Designing a minibinder for the heme utilization carrier protein HutX

The target is the cytosolic heme utilization carrier protein HutX from an uncultured Campylobacter species, possibly a single domain of it.

Target sequence: MKERIEALFAQNPKISIAQICKELGAKEIDVLLNLPERFGKSAGGDKFGEIIRELESWGEVLFVKNTPSFIIEFKTKIPSGKSARGYYNFGMGANGDEAHGLGILGGHLKTDEIDKIILVTQTFMGMLSKFVGFYDKAGENIFKIYVSR

Starting binder: SEEEDAELRRRIREAARRYEEAKRAGREEEARAAQREYRRLYRQLRRRYRERLSKISSPSERYIENLRIAKQTADLPVLDGEDLDFVNLIVR

Folding the sequences together gives this model.
Amino acid sequence: MKERIEALFAQNPKISIAQICKELGAKEIDVLLNLPERFGKSAGGDKFGEIIRELESWGEVLFVKNTPSFIIEFKTKIPSGKSARGYYNFGMGANGDEAHGLGILGGHLKTDEIDKIILVTQTFMGMLSKFVGFYDKAGENIFKIYVSR
Amino acid sequence: SEEEDAELRRRIREAARRYEEAKRAGREEEARAAQREYRRLYRQLRRRYRERLSKISSPSERYIENLRIAKQTADLPVLDGEDLDFVNLIVR
Repeated sequence: MKERIEALFAQNPKISIAQICKELGAKEIDVLLNLPERFGKSAGGDKFGEIIRELESWGEVLFVKNTPSFIIEFKTKIPSGKSARGYYNFGMGANGDEAHGLGILGGHLKTDEIDKIILVTQTFMGMLSKFVGFYDKAGENIFKIYVSR
Repeated sequence: SEEEDAELRRRIREAARRYEEAKRAGREEEARAAQREYRRLYRQLRRRYRERLSKISSPSERYIENLRIAKQTADLPVLDGEDLDFVNLIVR
């Protein structure tokens, strides 16, 4: 698979991840895990705590969740959160980020279901585009955080 | 230092802007000069990041540093015709 992905980049240096998936008939996770190391770096889900704390420092990001019927995209900061009973609870941290306000990311993430966390670099519309994608044990995307420009 | 890195990123953006302006105006010699400066500054920034990464022995700390570099470099322009391999500052 890695060789086929390199060939696609050689033919179209600006090819998107979605196009690679379509050309190869492959699941997104399999493409991401086989990207050249310069374009994809994975960490285990056990690093979630360290990673989410780093993302809290990024300020405004683009939150993305893609389902077959609905692509949710919105600009937000990653609020502080609190772990309790197997969930990471966005917006319930002690530092004054309130889940009660408009535009505050809220939600409850089962952290033991996170298998891979992948930093991805790609070109989109002539610009660098980077995201951190969270994938479950079935290889399905949980959500993505795109670096804001 | 972070201040030095930020200055290099600013100069990269400035060189890229000069390149695009010169290209639109048909000023090829100025465009080539701006591209050379863009590439010189990019190599300098890459060298600084790679040196910093090489000093990190912990795999998890290195991953976090890669996240920080990704954030810091997210707005850097990619000049038309530049290789994505060249403009990607994170390699390990």

None of these binders has been made or assayed, so every structure and every effect on binding is a computed prediction.

Trial 1. The binder takes four changes in helix 3: L67→V, R68→Y, A70→K and A74→V. Predicted binding is much weaker. In the starting design, L67 lies against target I51, E54, W58 and L119, and R68 forms a salt bridge with E54. The variant has no reliable docked model, so the damage cannot be traced to one change.

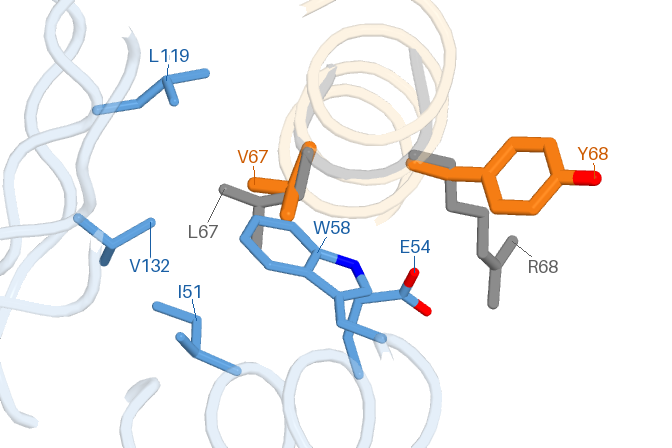
L67→V and R68→Y overlaid on the earlier pose near target I51, E54, W58 and L119, with old side chains gray, new ones orange and target residues blue. Dashes in these pictures mark polar contacts in a single prediction; the discussion ignores those that don't recur across predictions.

Trial 2. R68→Y, made alone, is predicted to diminish binding. The arginine both packs against target E54 and pairs with its charge, whereas tyrosine only grazes it. Losing the salt bridge is the likely cost, and the starting design remains the running best.

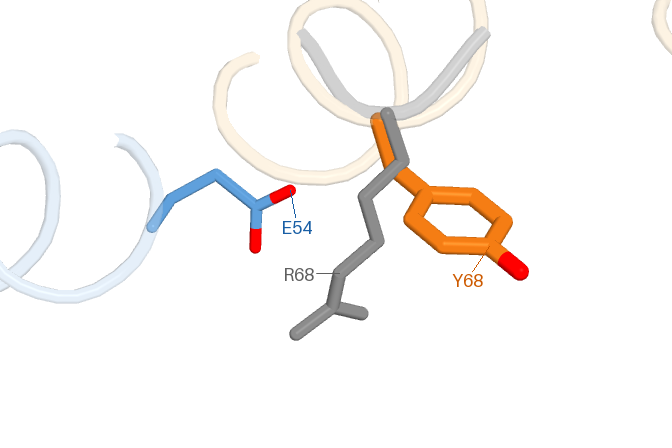
R68→Y beside target E54.

Trial 3. With N88→S in binder helix 4, predicted binding is stronger. Serine keeps the asparagine's hydrogen bond to the backbone of target R38 and its packing on F39. Elsewhere, the backbone of binder A70 gains a hydrogen bond to target K130, binder D83 and L84 reach target P13 and T121, and binder I64 leaves target E54. The smaller side chain may let the binder settle more comfortably. This design becomes the running best.

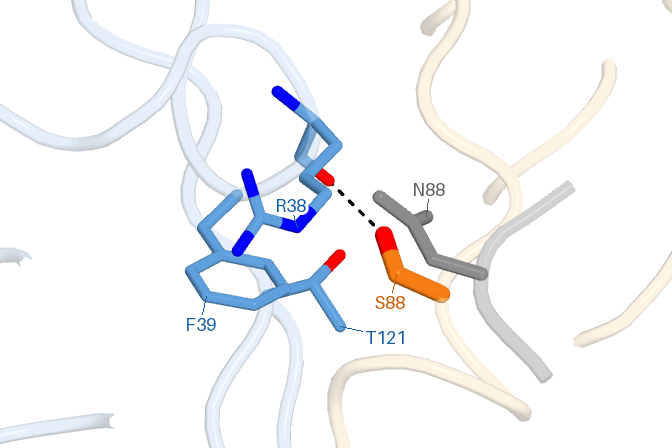
N88→S with target R38, F39 and T121.

Trial 4. Together, I64→M, K71→Y, D83→W and R92→K are predicted to diminish binding sharply. Methionine keeps target E50 and I51 and adds E54, while tyrosine holds target W58 as the lysine does. Tryptophan trades target P13 for K14, and binder K92 gives up the salt bridge to target E37, making a backbone hydrogen bond to K41 instead. These modest shifts do not explain so large a drop.

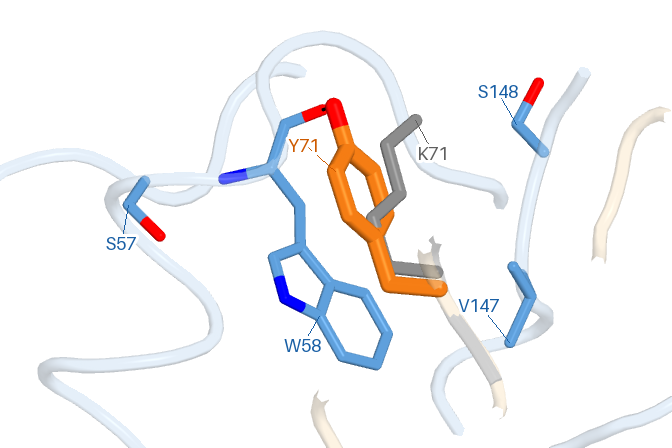
K71→Y among target S57, W58, V147 and S148.

Trial 5. L67→A makes predicted binding far weaker. Leucine spans target I51, E54, W58 and L119, but alanine reaches only W58, and the hydrogen bonds from binder A70 and K71 to the target disappear. A methyl group probably leaves this largely hydrophobic site underfilled, and a few new packing contacts nearby do not compensate.

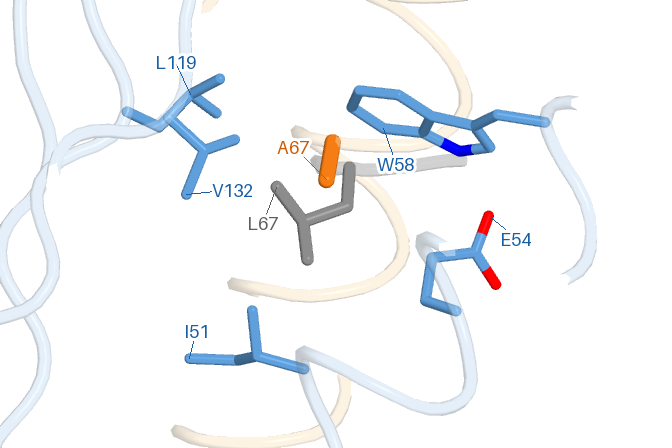
L67→A facing target I51, E54, W58, L119 and V132.

Trial 6. Y63→K, in binder helix 3, is predicted to diminish binding greatly. The tyrosine packs against target K41, S42, A43 and I51 and hydrogen-bonds to the backbone of I117 and L119. With lysine, no dependable pose emerges. A flexible chain is presumably a poor substitute for the flat ring, and its positive charge would sit near target K41.

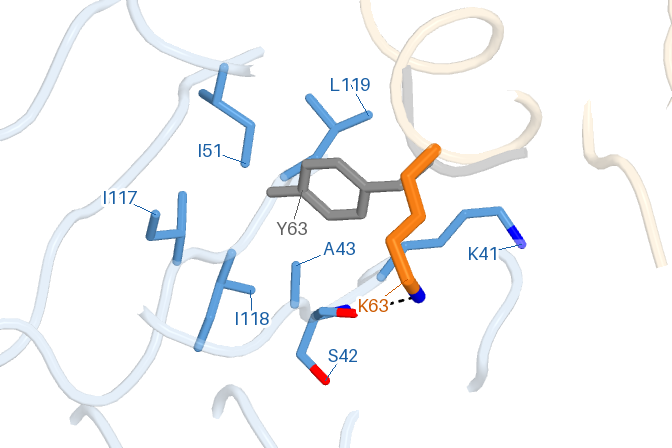
Y63→K among target K41, S42, A43, I51, I117 and L119.

Trial 7. Combining K71→R, V78→K, L84→E and R92→E leaves predicted binding weaker. Arginine preserves the contacts with target W58, but the lysine in the binder loop loses valine's packing on target L128. Binder E84 stays on target F39, adds P13 and hydrogen-bonds to T123, while leaving T121 and Q122. Binder E92 turns the salt bridge with target E37 into a meeting of like charges. Several of these could hurt, and none is isolated.

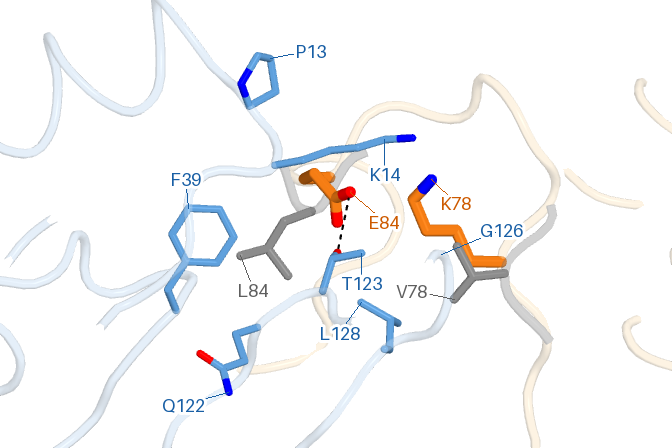
L84→E and V78→K near target P13, F39, T123 and L128.

Trial 8. The set L67→Y, A70→E, V78→M and D80→S gives much weaker predicted binding. Beforehand, binder L67 occupies the site beside target W58, A70 bonds through its backbone to target K130, V78 rests on target L128, and D80 has no consistent partner. The variant cannot be placed with confidence. Tyrosine may be too bulky or polar for the leucine's site, though the other changes could also be responsible.

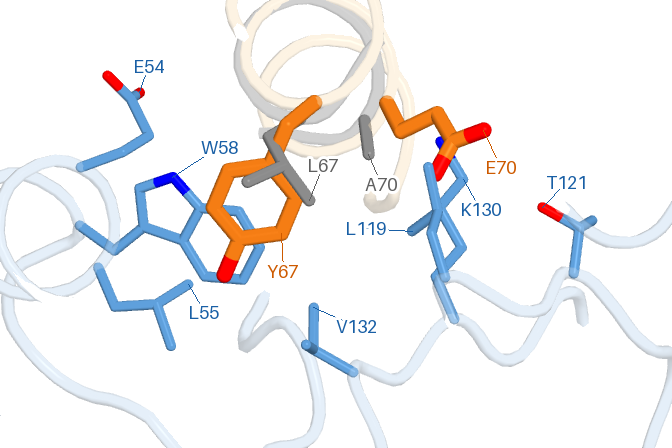
L67→Y and A70→E overlaid on the earlier pose near target W58, L119, T121 and K130.

Trial 9. On its own, L67→V is predicted to diminish binding severely. Like alanine, valine keeps target W58 but loses I51, E54 and L119. Being hydrophobic is evidently not enough: the site appears to need leucine's reach. This change could account for much of the loss in trial 1.

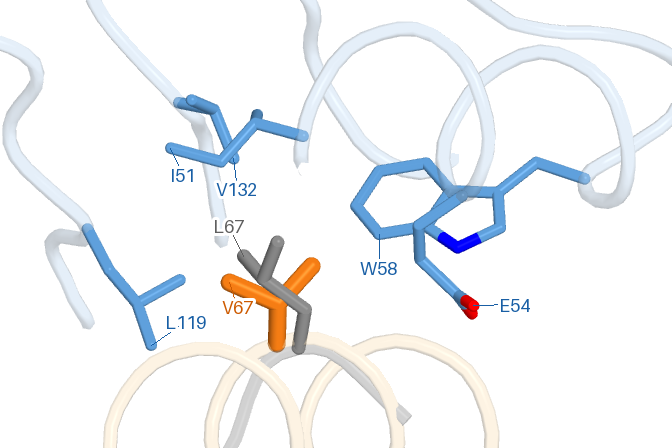
L67→V facing target I51, E54, W58, L119 and V132.

Trial 10. Y63→F, D85→G, I90→L and R92→D are together predicted to boost binding. Phenylalanine lacks tyrosine's hydrogen bonds but packs against target I117 and L119 as well as K41, S42, A43 and I51. Binder L90 keeps target R38, F39, L119 and T121, exchanging V120 for G40 and K41. The salt bridges from binder positions 85 and 92 to target R38 and E37 both vanish, and D92 now sits near E37's like charge. Meanwhile, binder D80 pairs with target K14, and binder S88 replaces A70 in making a backbone hydrogen bond to target K130. Better packing may outweigh the lost polar contacts, but no single change can take the credit. All four enter the running best.

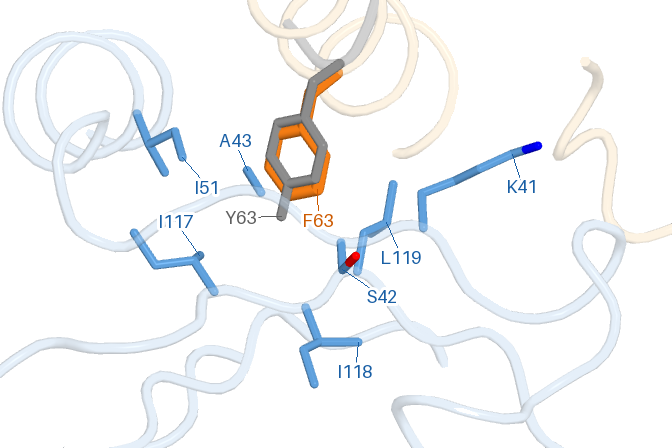
Y63→F among target K41, S42, A43, I51, I117 and L119.

Trial 11. Predicted binding is stronger with L84→P. Leucine touches target F39 and T123, whereas proline keeps F39 and rests against P13 and K14, although binder D80 loses its salt bridge to K14. The compact ring may fit this surface better, and proline is often comfortable at the start of a helix, which is its place in helix 4. The change joins the running best.

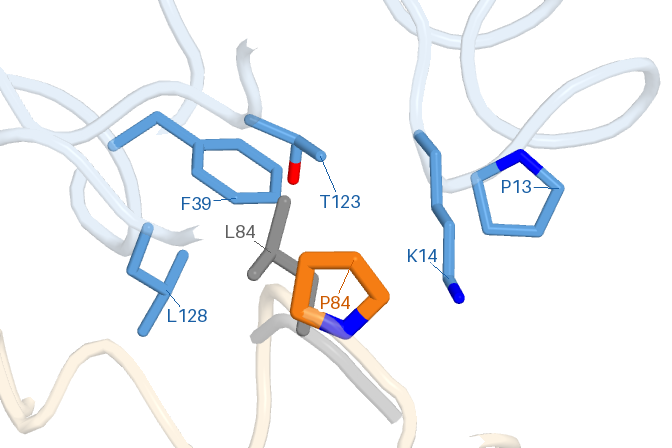
L84→P near target P13, K14, F39 and T123.

Trial 12. L67→K makes predicted binding much weaker. The leucine's packing on target I51, E54, W58 and L119 gives way to a model with no trustworthy placement. Lysine has the length that alanine and valine lack, but it would bring a charge among mostly nonpolar side chains, and nearby E54 apparently cannot offset that.

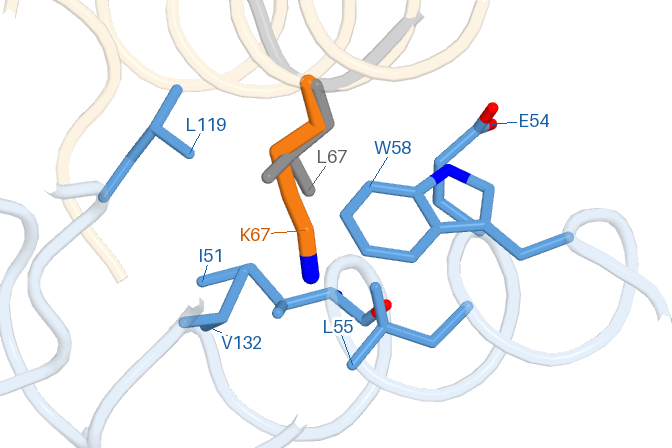
L67→K overlaid on the earlier pose near target I51, E54, L55, W58 and L119.

Trial 13. S60→I, R68→P, E82→D and D92→E, applied together, are predicted to diminish binding greatly. Binder position 60 still touches target K47, position 82 still just brushes target K14, and E92 packs on target E37. Proline, however, loses the salt bridge to target E54, and binder I64 also slips off that residue. A proline within helix 3 could distort it, making R68→P the leading suspect, though it is not tested alone.

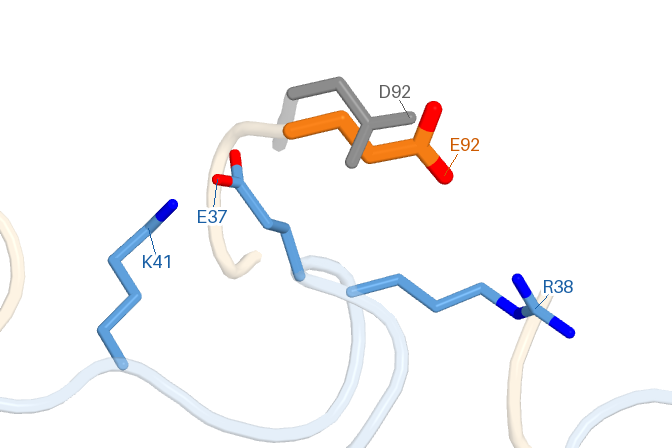
D92→E near target E37, R38 and K41.

Trial 14. For L90→R, near the binder's C-terminus, predicted binding is weaker. Leucine lies across target R38, F39 and L119, while arginine retains only R38. Binder P84 also leaves target F39, and binder S88 loses its bond to target K130. The likely cause is lost hydrophobic packing, perhaps worsened by a positive charge near target R38 and K41.

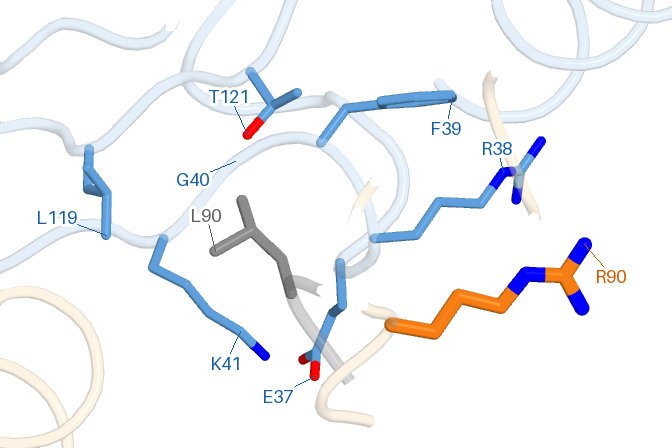
L90→R near target R38, F39, K41 and L119.

Trial 15. With F63→K, L76→I, G85→Y and D92→I, predicted binding is far weaker. Binder L76 and G85 hardly engage the target and D92 sits by target E37, whereas F63 packs broadly between target K41, I51 and L119. No convincing complex is found for the variant. Since lysine at position 63 is enough to do the same in trial 6, losing the ring is the likeliest explanation.

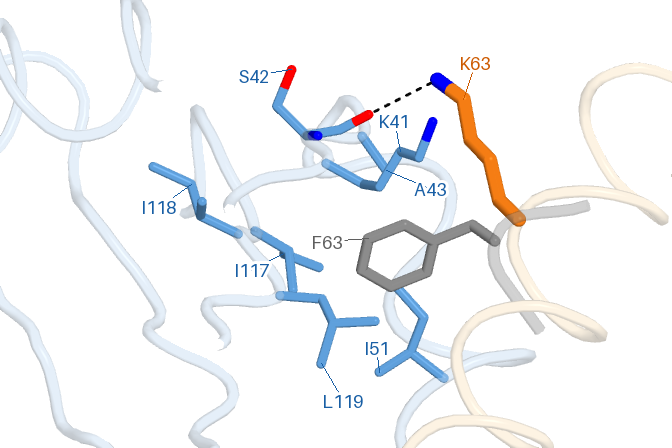
F63→K among target K41, S42, A43, I51, I117 and L119.

Trial 16. The combination F63→L, L67→K, V78→I and G85→S is predicted to diminish binding sharply. It replaces both helix 3 residues that pack on target I51 and L119, along with the valine on target L128, and the docking becomes uncertain. L67→K alone has this effect in trial 12, so the result says little about the other three changes.

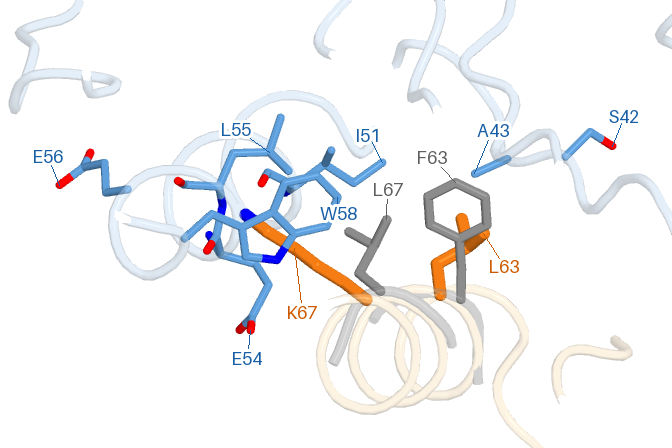
F63→L and L67→K overlaid on the earlier pose near target S42, A43, I51, E54 and W58.

The best design overall comes from trial 11 and carries Y63→F, L84→P, D85→G, N88→S, I90→L and R92→D. Its predicted binding is much stronger than that of the starting design, and its interface is modelled with confidence.

Final binder: SEEEDAELRRRIREAARRYEEAKRAGREEEARAAQREYRRLYRQLRRRYRERLSKISSPSERFIENLRIAKQTADLPVLDGEDPGFVSLLVD

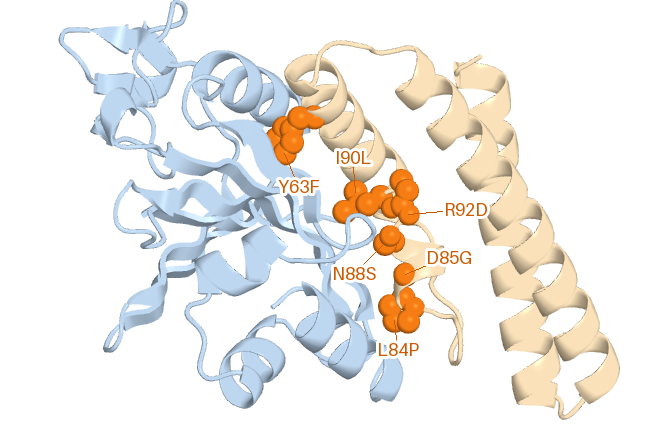
The final complex, with the target pale blue, the binder pale orange and side chains that differ from the start as orange spheres.

For HutX, the predictions favor a helix that presents an aromatic ring at binder position 63 and leucine at 67, together covering target I51 and L119 and reaching from K41 to W58. Tyrosine and phenylalanine both serve at 63, so the hydroxyl seems dispensable. Along the same helix, binder R68 supplies a useful salt bridge to target E54. Binder I64 adds packing on target E50, I51 and E54, and binder K71 holds target W58, though neither is tested alone.

Around target F39, the predictions favor proline at binder position 84, a small hydrogen-bonding serine at 88, and an aliphatic residue such as leucine at 90. The salt bridges from binder positions 85 and 92 appear expendable, at least alongside the other changes of trial 10. The changes to avoid are lysine at 63 or 67, a shorter side chain at 67, loss of the arginine at 68, and arginine at 90.